Interviewer: How does a nanobody grip a surface where arginines and aspartates lie among greasy methionines and leucines? That is the problem posed by this site on tRNA-acetylating toxin 2 from Salmonella enteritidis.

The target sequence: MISTPEPLHAGHILTPFCCGVDSIDNWLKQRAMKNQTTGASRTFVCCGSDSNVLAYYSLASSAVTTNTSPGRFRRNMPDPIPVVVLGRLAVDKSLHGQGVARALVRDAGLRVIQVAETIGIRGMLVHALSDEAREFYQRVGFVPSPMDPMMLMVTLGDLVESV

The starting nanobody: QVQLVESGGGLVQPGGSLRLSCVASGFTVSDDDDYAMGWFRQAPGKEREGLSRITGGDDGLTSYSDSVKGRFTISRDNAKNTVYLQMNSLKPEDTAVYYCARIRLGGGKTPLPHYWGQGTQVTVSS

Folding the sequences together gives this model.
């Protein structure tokens, strides 16, 4: 059994986490807690029964220019357009192939919808770090930006429809 | 100060190859996994398009647009703080100014890509 995502804290056990990409594992182990403390990003984790982290994603605030955005995204918006970046998302190898990554995206989307009730947010942005990641994000509803196919976006309205 | 300098462009026949270089200064291309380096191009009358990325950190994860996948290869030489784009099987459609860029992967206010070099012209014609 794996927990629903919760904010990263010092009691979480990170050292055994292995998603198969060293830089993504290392970011969680070396950078995530520092960013949590400074407010640079917010990391959410899923744990097994033993507080070992088995999945995570991070969110941060950002903005993008209208000329790098899909038309649906930029219509009637200021420049730059306020967004939330899904900075990183990873699942331990032990949980691959079980739909956990998709569930993390859904959880992240629900959090963004809730925050958008309080502050202006157009939607979410993700940088795909590999071709496989880009294909995954497209399948879950993100749309490649006109300028950079590895920068994908989804509007808040589309997120609301998918939940 | 972030500075990116592209070189290696020129005139080449269809089917030919070129290798572009991007020398970075003001930061280390391999040390910061919150960033990636990317190659973009802009043909006359068209919008600038992303072609390939390589992430910071030891892994150096690479990705490619569908238009160049299989023909272009991004790489880096950390000792020279340089990123390369090996372009093979060049077509007239590849004629453009090619730009190197630094891409922020995390949050923060940065229009993406934030910093560009001056570009290098690639012309593919018979």
């Amino acid at each position: 059994m794996i927990s629903t995502p919760e904010p990263l804290h010092a009691g979480h056990i990170l050292t055994p986490f292995c998603c198969g990409v060293d830089s993504i594992d290392n970011w969680l182990k070396q950078r995530a807690m520092k960013n949590q403390t400074t407010g640079a990003s917010r990391t959410f984790v899923c744990c097994g029964s033993d507080s070992n982290v088995l999945a995570y994603y991070s969110l941060a605030s950002s903005a993008v220019t209208t000329n790098t955005s899909p038309g649906r995204f930029r219509r009637n918006m200021p420049d730059p357009i306020p967004v939330v970046v899904l900075g990183r998302l990873a699942v331990d190898k032990s949980l691959h192939g079980q739909g956990v990554a998709r569930a993390l995206v859904r959880d992240a989307g629900l959090r963004v919808i809730q925050v958008a009730e309080t502050i202006g947010i157009r939607g979410m942005l993700v940088h795909a770090l590999s071709d496989e990641a880009r294909e995954f994000y497209q399948r879950v509803g993100f749309v490649p930006s006109p300028m950079d196919p590895m920068m994908l976006m989804v509007t808040l309205g589309d997120l609301v429809e998918s939940v | 100060q972030v500075q990116l300098v592209e070189s290696g462009g020129g005139l080449v026949q269809p089917g030919g190859s070129l290798r572009l270089s991007c020398v970075a200064s003001g930061f280390t291309v391999s040390d910061d996994d919150d960033y990636a380096m990317g190659w973009f191009r802009q043909a006359p009358g068209k919008e600038r398009e992303g072609l390939s990325r390589i992430t910071g950190g030891d892994d150096g994860l690479t990705s490619y647009s569908d238009s160049v996948k299989g023909r272009f290869t991004i790489s880096r030489d950390n000792a020279k703080n340089t990123v390369y784009l090996q372009m093979n099987s060049l077509k007239p459609e590849d004629t453009a100014v090619y730009y190197c860029a630094r891409i922020r992967l995390g949050g923060g206010k940065t229009p993406l890509p934030h910093y560009w070099g001056q570009g290098t012209q690639v012309t593919v014609s018979s």

Designer: Every structure and binding effect here is computed, and none is measured. Numbering runs sequentially along each chain, without an antibody scheme. Initially, binder D33 and D34 pair with target R31 and R88, while framework residues F40, R48 and W116 gather around target M147.

Interviewer: Take L112->I in CDR3, where the leucine has no lasting contact with the target. What happens?

Designer: The mutant comes out level in the prediction, so the start remains the running best. Isoleucine reaches target H127, apparently to little benefit.

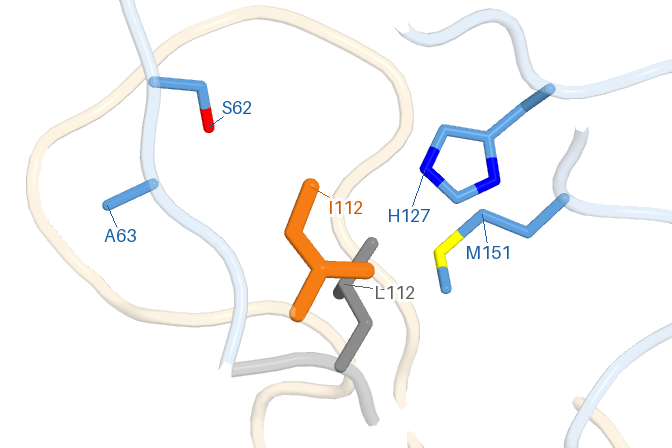
L112->I, with the old side chain gray, the new one orange, and target S62, A63, H127 and M151 blue. The close-ups each come from a single predicted structure, whose polar contacts are dashed; the text follows the consensus of the predictions, so the two can differ.

Interviewer: Binder R53, in CDR2, hydrogen-bonds to target H127, forms a salt bridge with D148 and rests against M150. What about R53->V?

Designer: It comes out far behind, with no reliable predicted pose. Valine presumably lacks the reach and charge to link those partners.

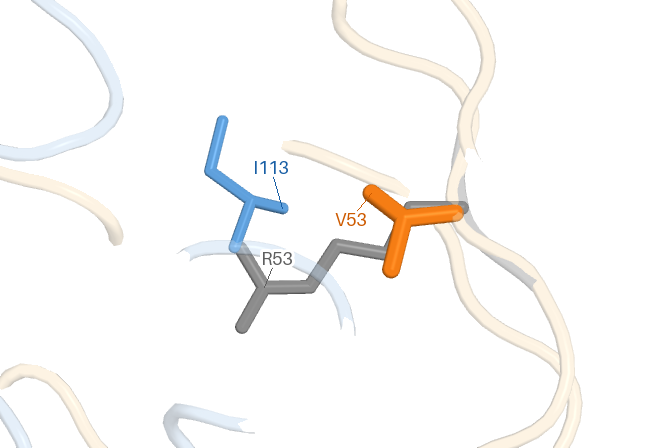
R53->V, with the old binder laid onto the new pose and target I113 drawn.

Interviewer: And R104->N with H114->Y, both in CDR3? R104 has a backbone hydrogen bond with target H127, and H114 has no steady partner.

Designer: This pair comes out ahead in the prediction and becomes the running best. N104 only grazes H127, while Y114 lies against target M147 and M151 and hydrogen-bonds to D148. A ring bearing a hydroxyl plausibly suits that greasy, acid-edged patch, though neither mutation can be credited alone. Some CDR1 salt bridges are lost despite the gain.

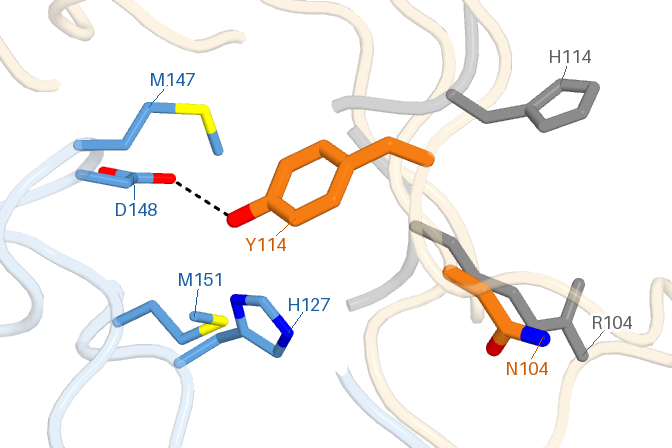
R104->N and H114->Y, with target H127, M147, D148 and M151.

Interviewer: On that background, binder L112 still lacks a steady partner. Does L112->I matter?

Designer: The prediction is essentially unchanged. Isoleucine finds no partner either, and salt bridges regained by binder D34 and D66 bring no evident advantage.

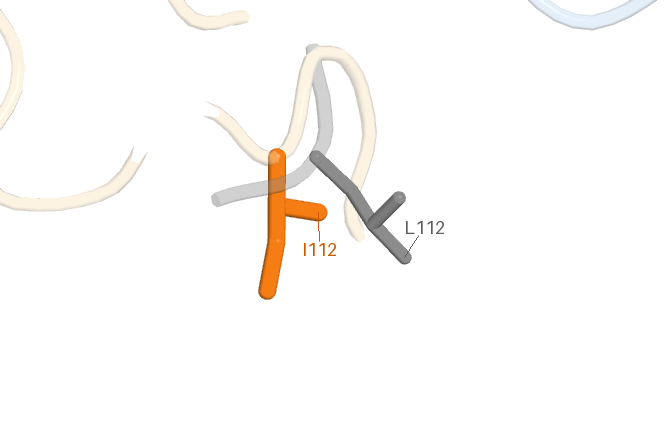
L112->I, with no target residue near enough to draw.

Interviewer: Suppose L105->I, T110->G and L112->I come together in CDR3. Of the old residues, only L105 holds a contact, against target H127.

Designer: They come out level with the running best. I105 keeps that contact and the other two stay unengaged, so the loop probably offers much the same surface.

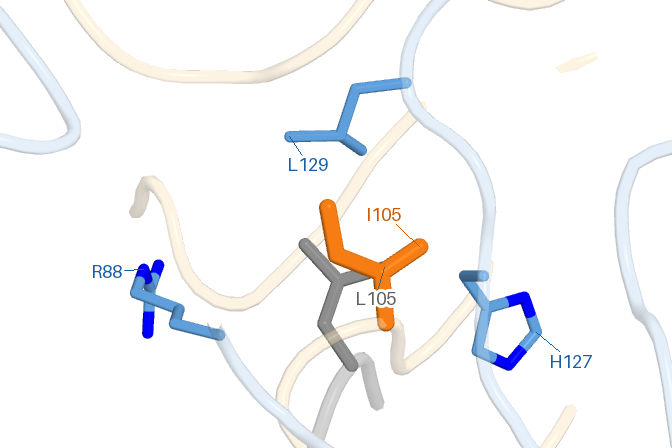
L105->I, with target R88, H127 and L129.

Interviewer: What of D33->P and M37->V in CDR1, plus L112->I? D33 has a salt bridge to target R31 and a backbone hydrogen bond with R88; the others touch nothing consistently.

Designer: The prediction gives another tie. Proline keeps the backbone bond and leans on target W27 and R31, perhaps replacing charge attraction with packing. V37 and I112 remain without partners.

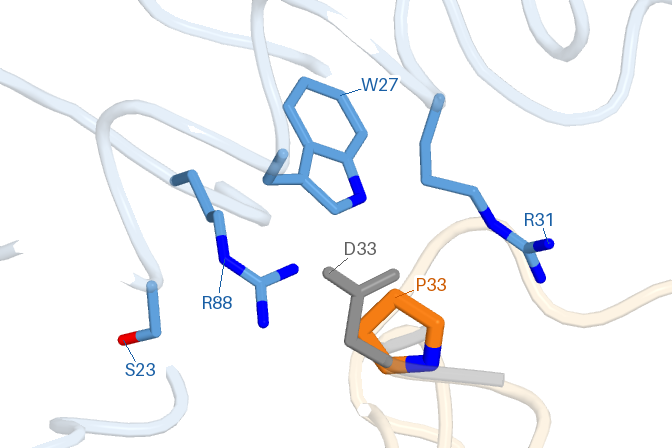
D33->P, with target S23, W27, R31 and R88.

Interviewer: And D33->P alone, starting from those same links to target R31 and R88?

Designer: Level too, so D33 stays. Proline makes the same contacts, and binder D34 picks up a salt bridge to R31. Neighbouring acids seem able to cover for each other.

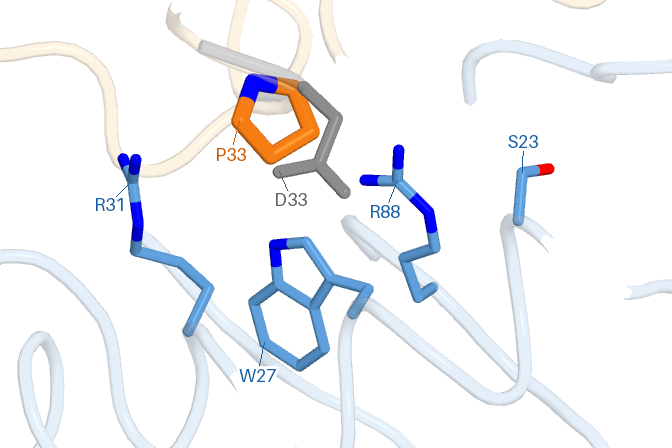
D33->P, shown with target S23, W27, R31 and R88.

Interviewer: How about L105->I by itself, where leucine sits against target H127?

Designer: It comes out neither ahead nor behind. Isoleucine meets H127 as well, suggesting that either hydrophobic shape serves.

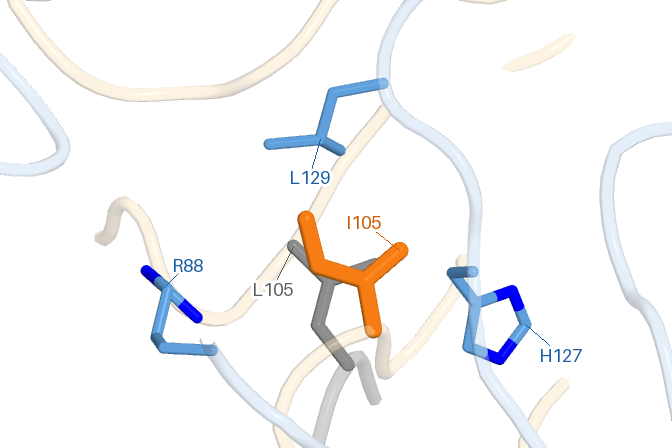
L105->I, shown with target R88, H127 and L129.

Interviewer: In CDR2, L61 nestles among target V21, S23, I24 and L129. What does L61->F do?

Designer: That mutant falls behind in the prediction. Phenylalanine retains only L129, and the CDR1 salt bridges rearrange. The rigid ring probably fits this patch less well than branched leucine.

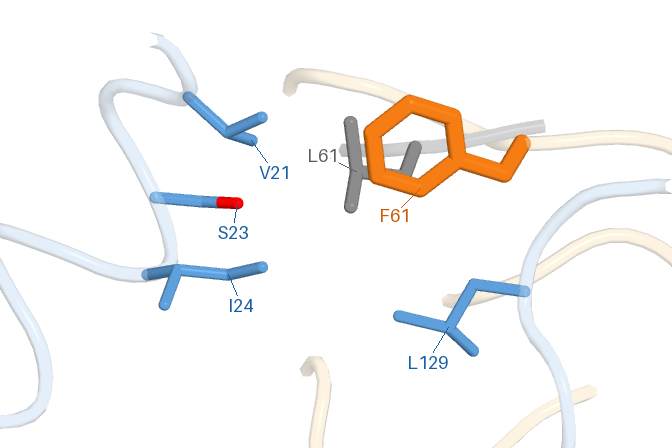
L61->F, with target V21, S23, I24 and L129.

Interviewer: And R53->T, with the arginine still engaging target H127, D148 and M150?

Designer: The prediction puts it far behind and settles on no trustworthy pose. Like valine, threonine is short and uncharged, and its hydroxyl apparently cannot replace a long, positive side chain.

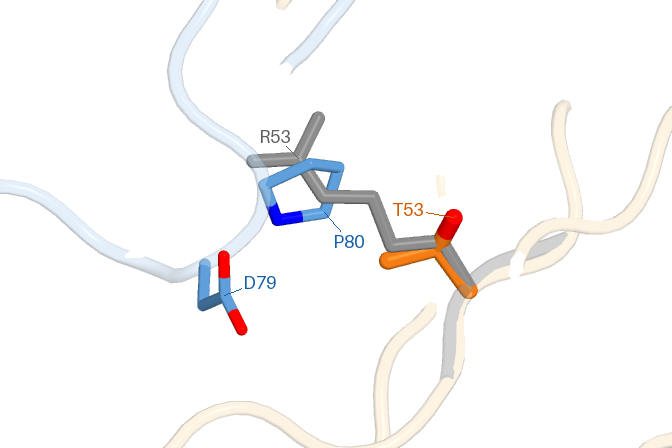
R53->T, with the old binder laid onto the new pose and target D79 and P80 drawn.

Interviewer: P113 in CDR3 rests on target A63. How does P113->S fare?

Designer: It comes out ahead and is carried forward. Serine has no steady target contact, so contacts do not explain the predicted gain. Removing proline's backbone constraint may let the loop settle better.

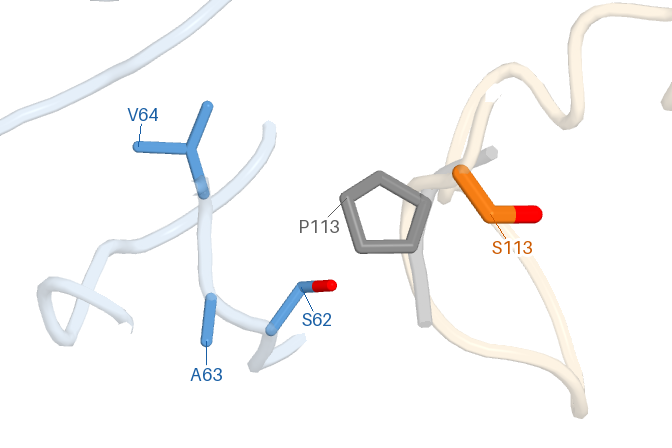
P113->S, with target S62, A63 and V64.

Interviewer: What about Y114->D? The tyrosine touches target M147 and M151 and hydrogen-bonds to D148.

Designer: Far behind, in the prediction. Aspartate holds no partner, and binder F40 and W116 lose their packing against M147. Removing the ring and bringing a negative charge toward D148 likely unsettles the whole patch.

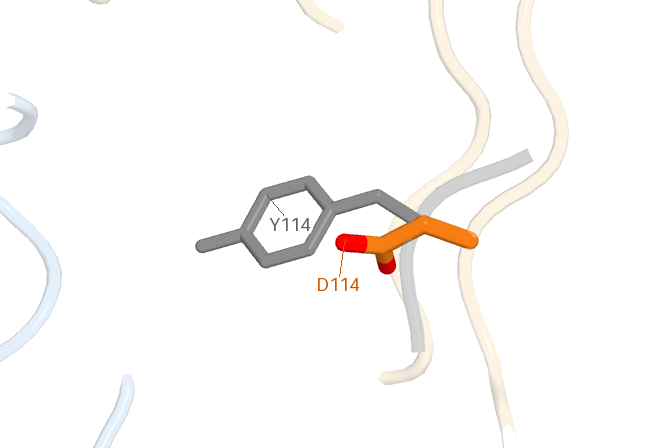
Y114->D, with the old binder laid onto the new pose and no target residue near enough to draw.

Interviewer: D59 in CDR2 touches target S23 and hydrogen-bonds to its backbone, but lies near the like-charged D22. What follows from D59->L?

Designer: The mutant comes out behind. Leucine merely brushes S23 and its side chain cannot hydrogen-bond, so the lost bond probably outweighs any relief from repulsion.

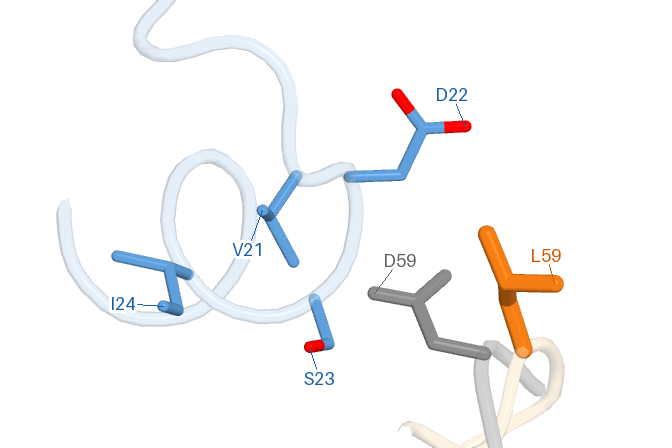
D59->L, with target V21, D22, S23 and I24.

Interviewer: With S113 in the binder, L112 now touches target A63. What does L112->I do here?

Designer: It comes out ahead in the prediction, giving a new running best. Isoleucine settles against target V64 and L125, hydrophobic strand residues. The same mutation is neutral beside P113, so serine probably lets the loop present isoleucine to that surface.

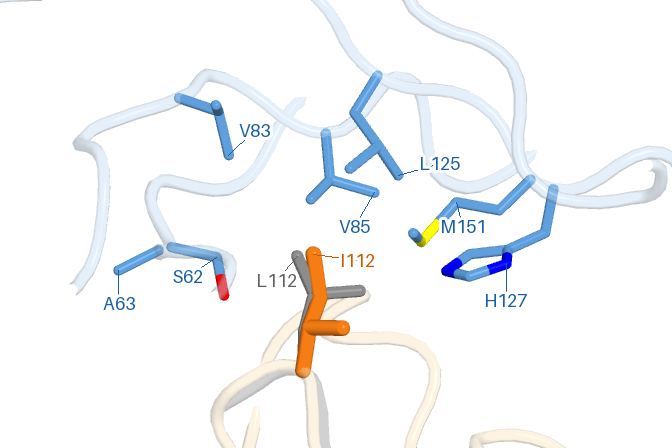
L112->I, with target S62, A63, V83, V85, L125, H127 and M151.

Interviewer: Consider D33->P, N104->R and L105->I together. D33 pairs with target R31, N104 has no steady partner, and L105 meets target H127 through packing and a backbone hydrogen bond.

Designer: The combination lands behind the running best. P33 has a backbone bond with target R88, R104 skims H127, and I105 keeps the packing without the bond. The arginine is a suspect, since the other mutations are individually neutral on an earlier background, but it is not isolated.

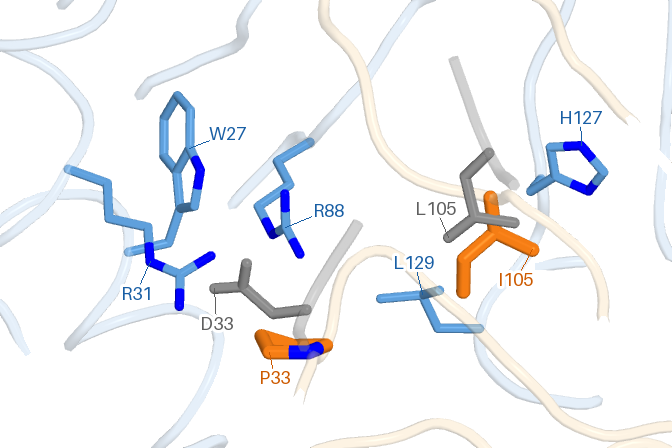
L105->I and D33->P, with target W27, R31, R88, H127 and L129.

Interviewer: Binder L61 currently lies against target V21 and L129. And L61->K?

Designer: Lysine comes out behind in the prediction, keeping only V21. Its charge probably suits this nonpolar patch poorly. Taken with phenylalanine, it suggests that both shape and hydrophobicity matter.

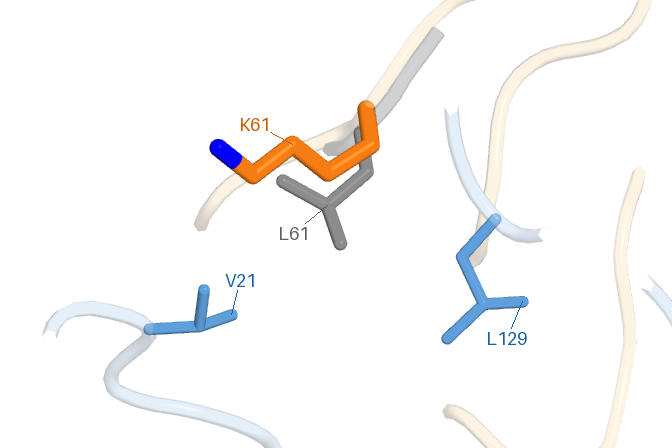
L61->K, with target V21 and L129.

Interviewer: What about M37->V, L105->I and T110->G? M37 and T110 lack steady partners, while L105 has its packing and backbone bond with target H127.

Designer: This mutant edges slightly ahead, and all three mutations are kept. V37 stays unengaged, I105 retains only the packing, and G110 gains a backbone hydrogen bond with target S62. Glycine's flexibility may allow that approach, but the small predicted gain belongs to the set.

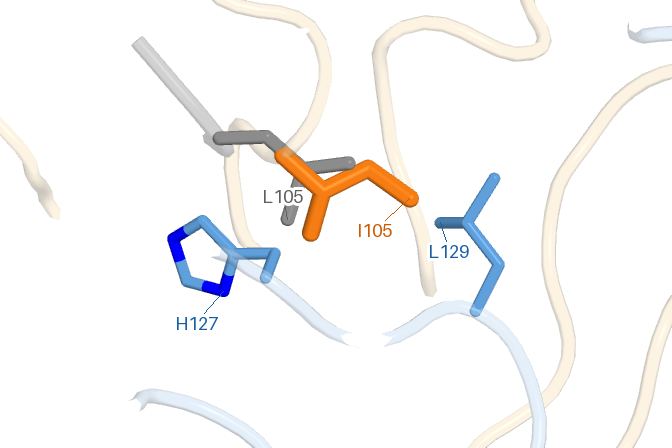
L105->I, with target H127 and L129.

Interviewer: And T55->W in CDR2 with G108->Y in CDR3? T55 just grazes target L129, as G108 does target A40 and A60.

Designer: Together they come out far behind in the prediction. W55 presses on target H127 and L129, and Y108 on A40, but binder D33 loses its links to target R31 and R88. The added bulk may displace CDR1, and either ring could be responsible.

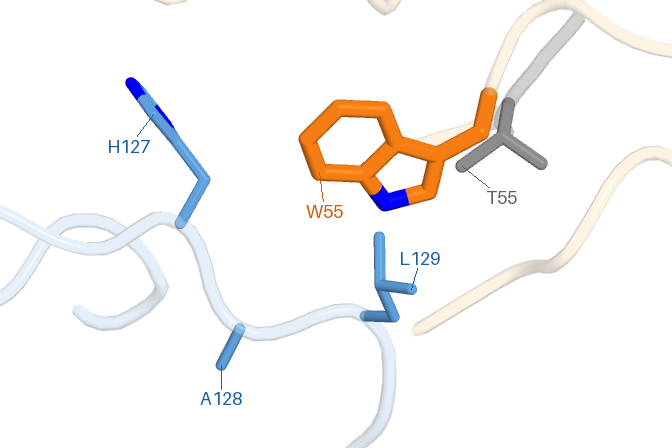
T55->W, with target H127, A128 and L129.

Interviewer: Which design is best overall?

Designer: The one carrying M37->V, R104->N, L105->I, T110->G, L112->I, P113->S and H114->Y. It comes out far ahead of the start in the prediction, with a confidently modelled interface.

Its sequence: QVQLVESGGGLVQPGGSLRLSCVASGFTVSDDDDYAVGWFRQAPGKEREGLSRITGGDDGLTSYSDSVKGRFTISRDNAKNTVYLQMNSLKPEDTAVYYCARINIGGGKGPISYYWGQGTQVTVSS

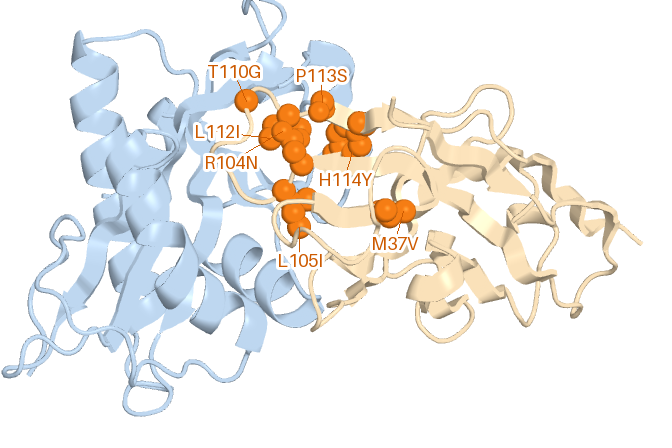
The whole final complex, with the target pale blue, the binder pale orange, and side chains that differ from the start as orange spheres.

Interviewer: So what does this target want from a binder?

Designer: The predictions favor a long, positive arginine at binder position 53, reaching target H127, D148 and M150. They favor tyrosine at 114, bonding to target D148 and joining framework F40 and W116 around target M147. In CDR2, leucine at 61 suits target V21 and L129, and aspartate at 59 supplies hydrogen bonding to target S23.

In CDR3, they favor isoleucine at 112 against target V64 and L125, provided serine replaces proline at 113, while 105 accepts leucine or isoleucine. The acidic CDR1 run from D32 to D34 complements target R31 and R88, although proline alone at 33 is tolerated.

They disfavor short, neutral residues at 53, aspartate at 114, leucine at 59, phenylalanine or lysine at 61, and large rings at 55 and 108 together.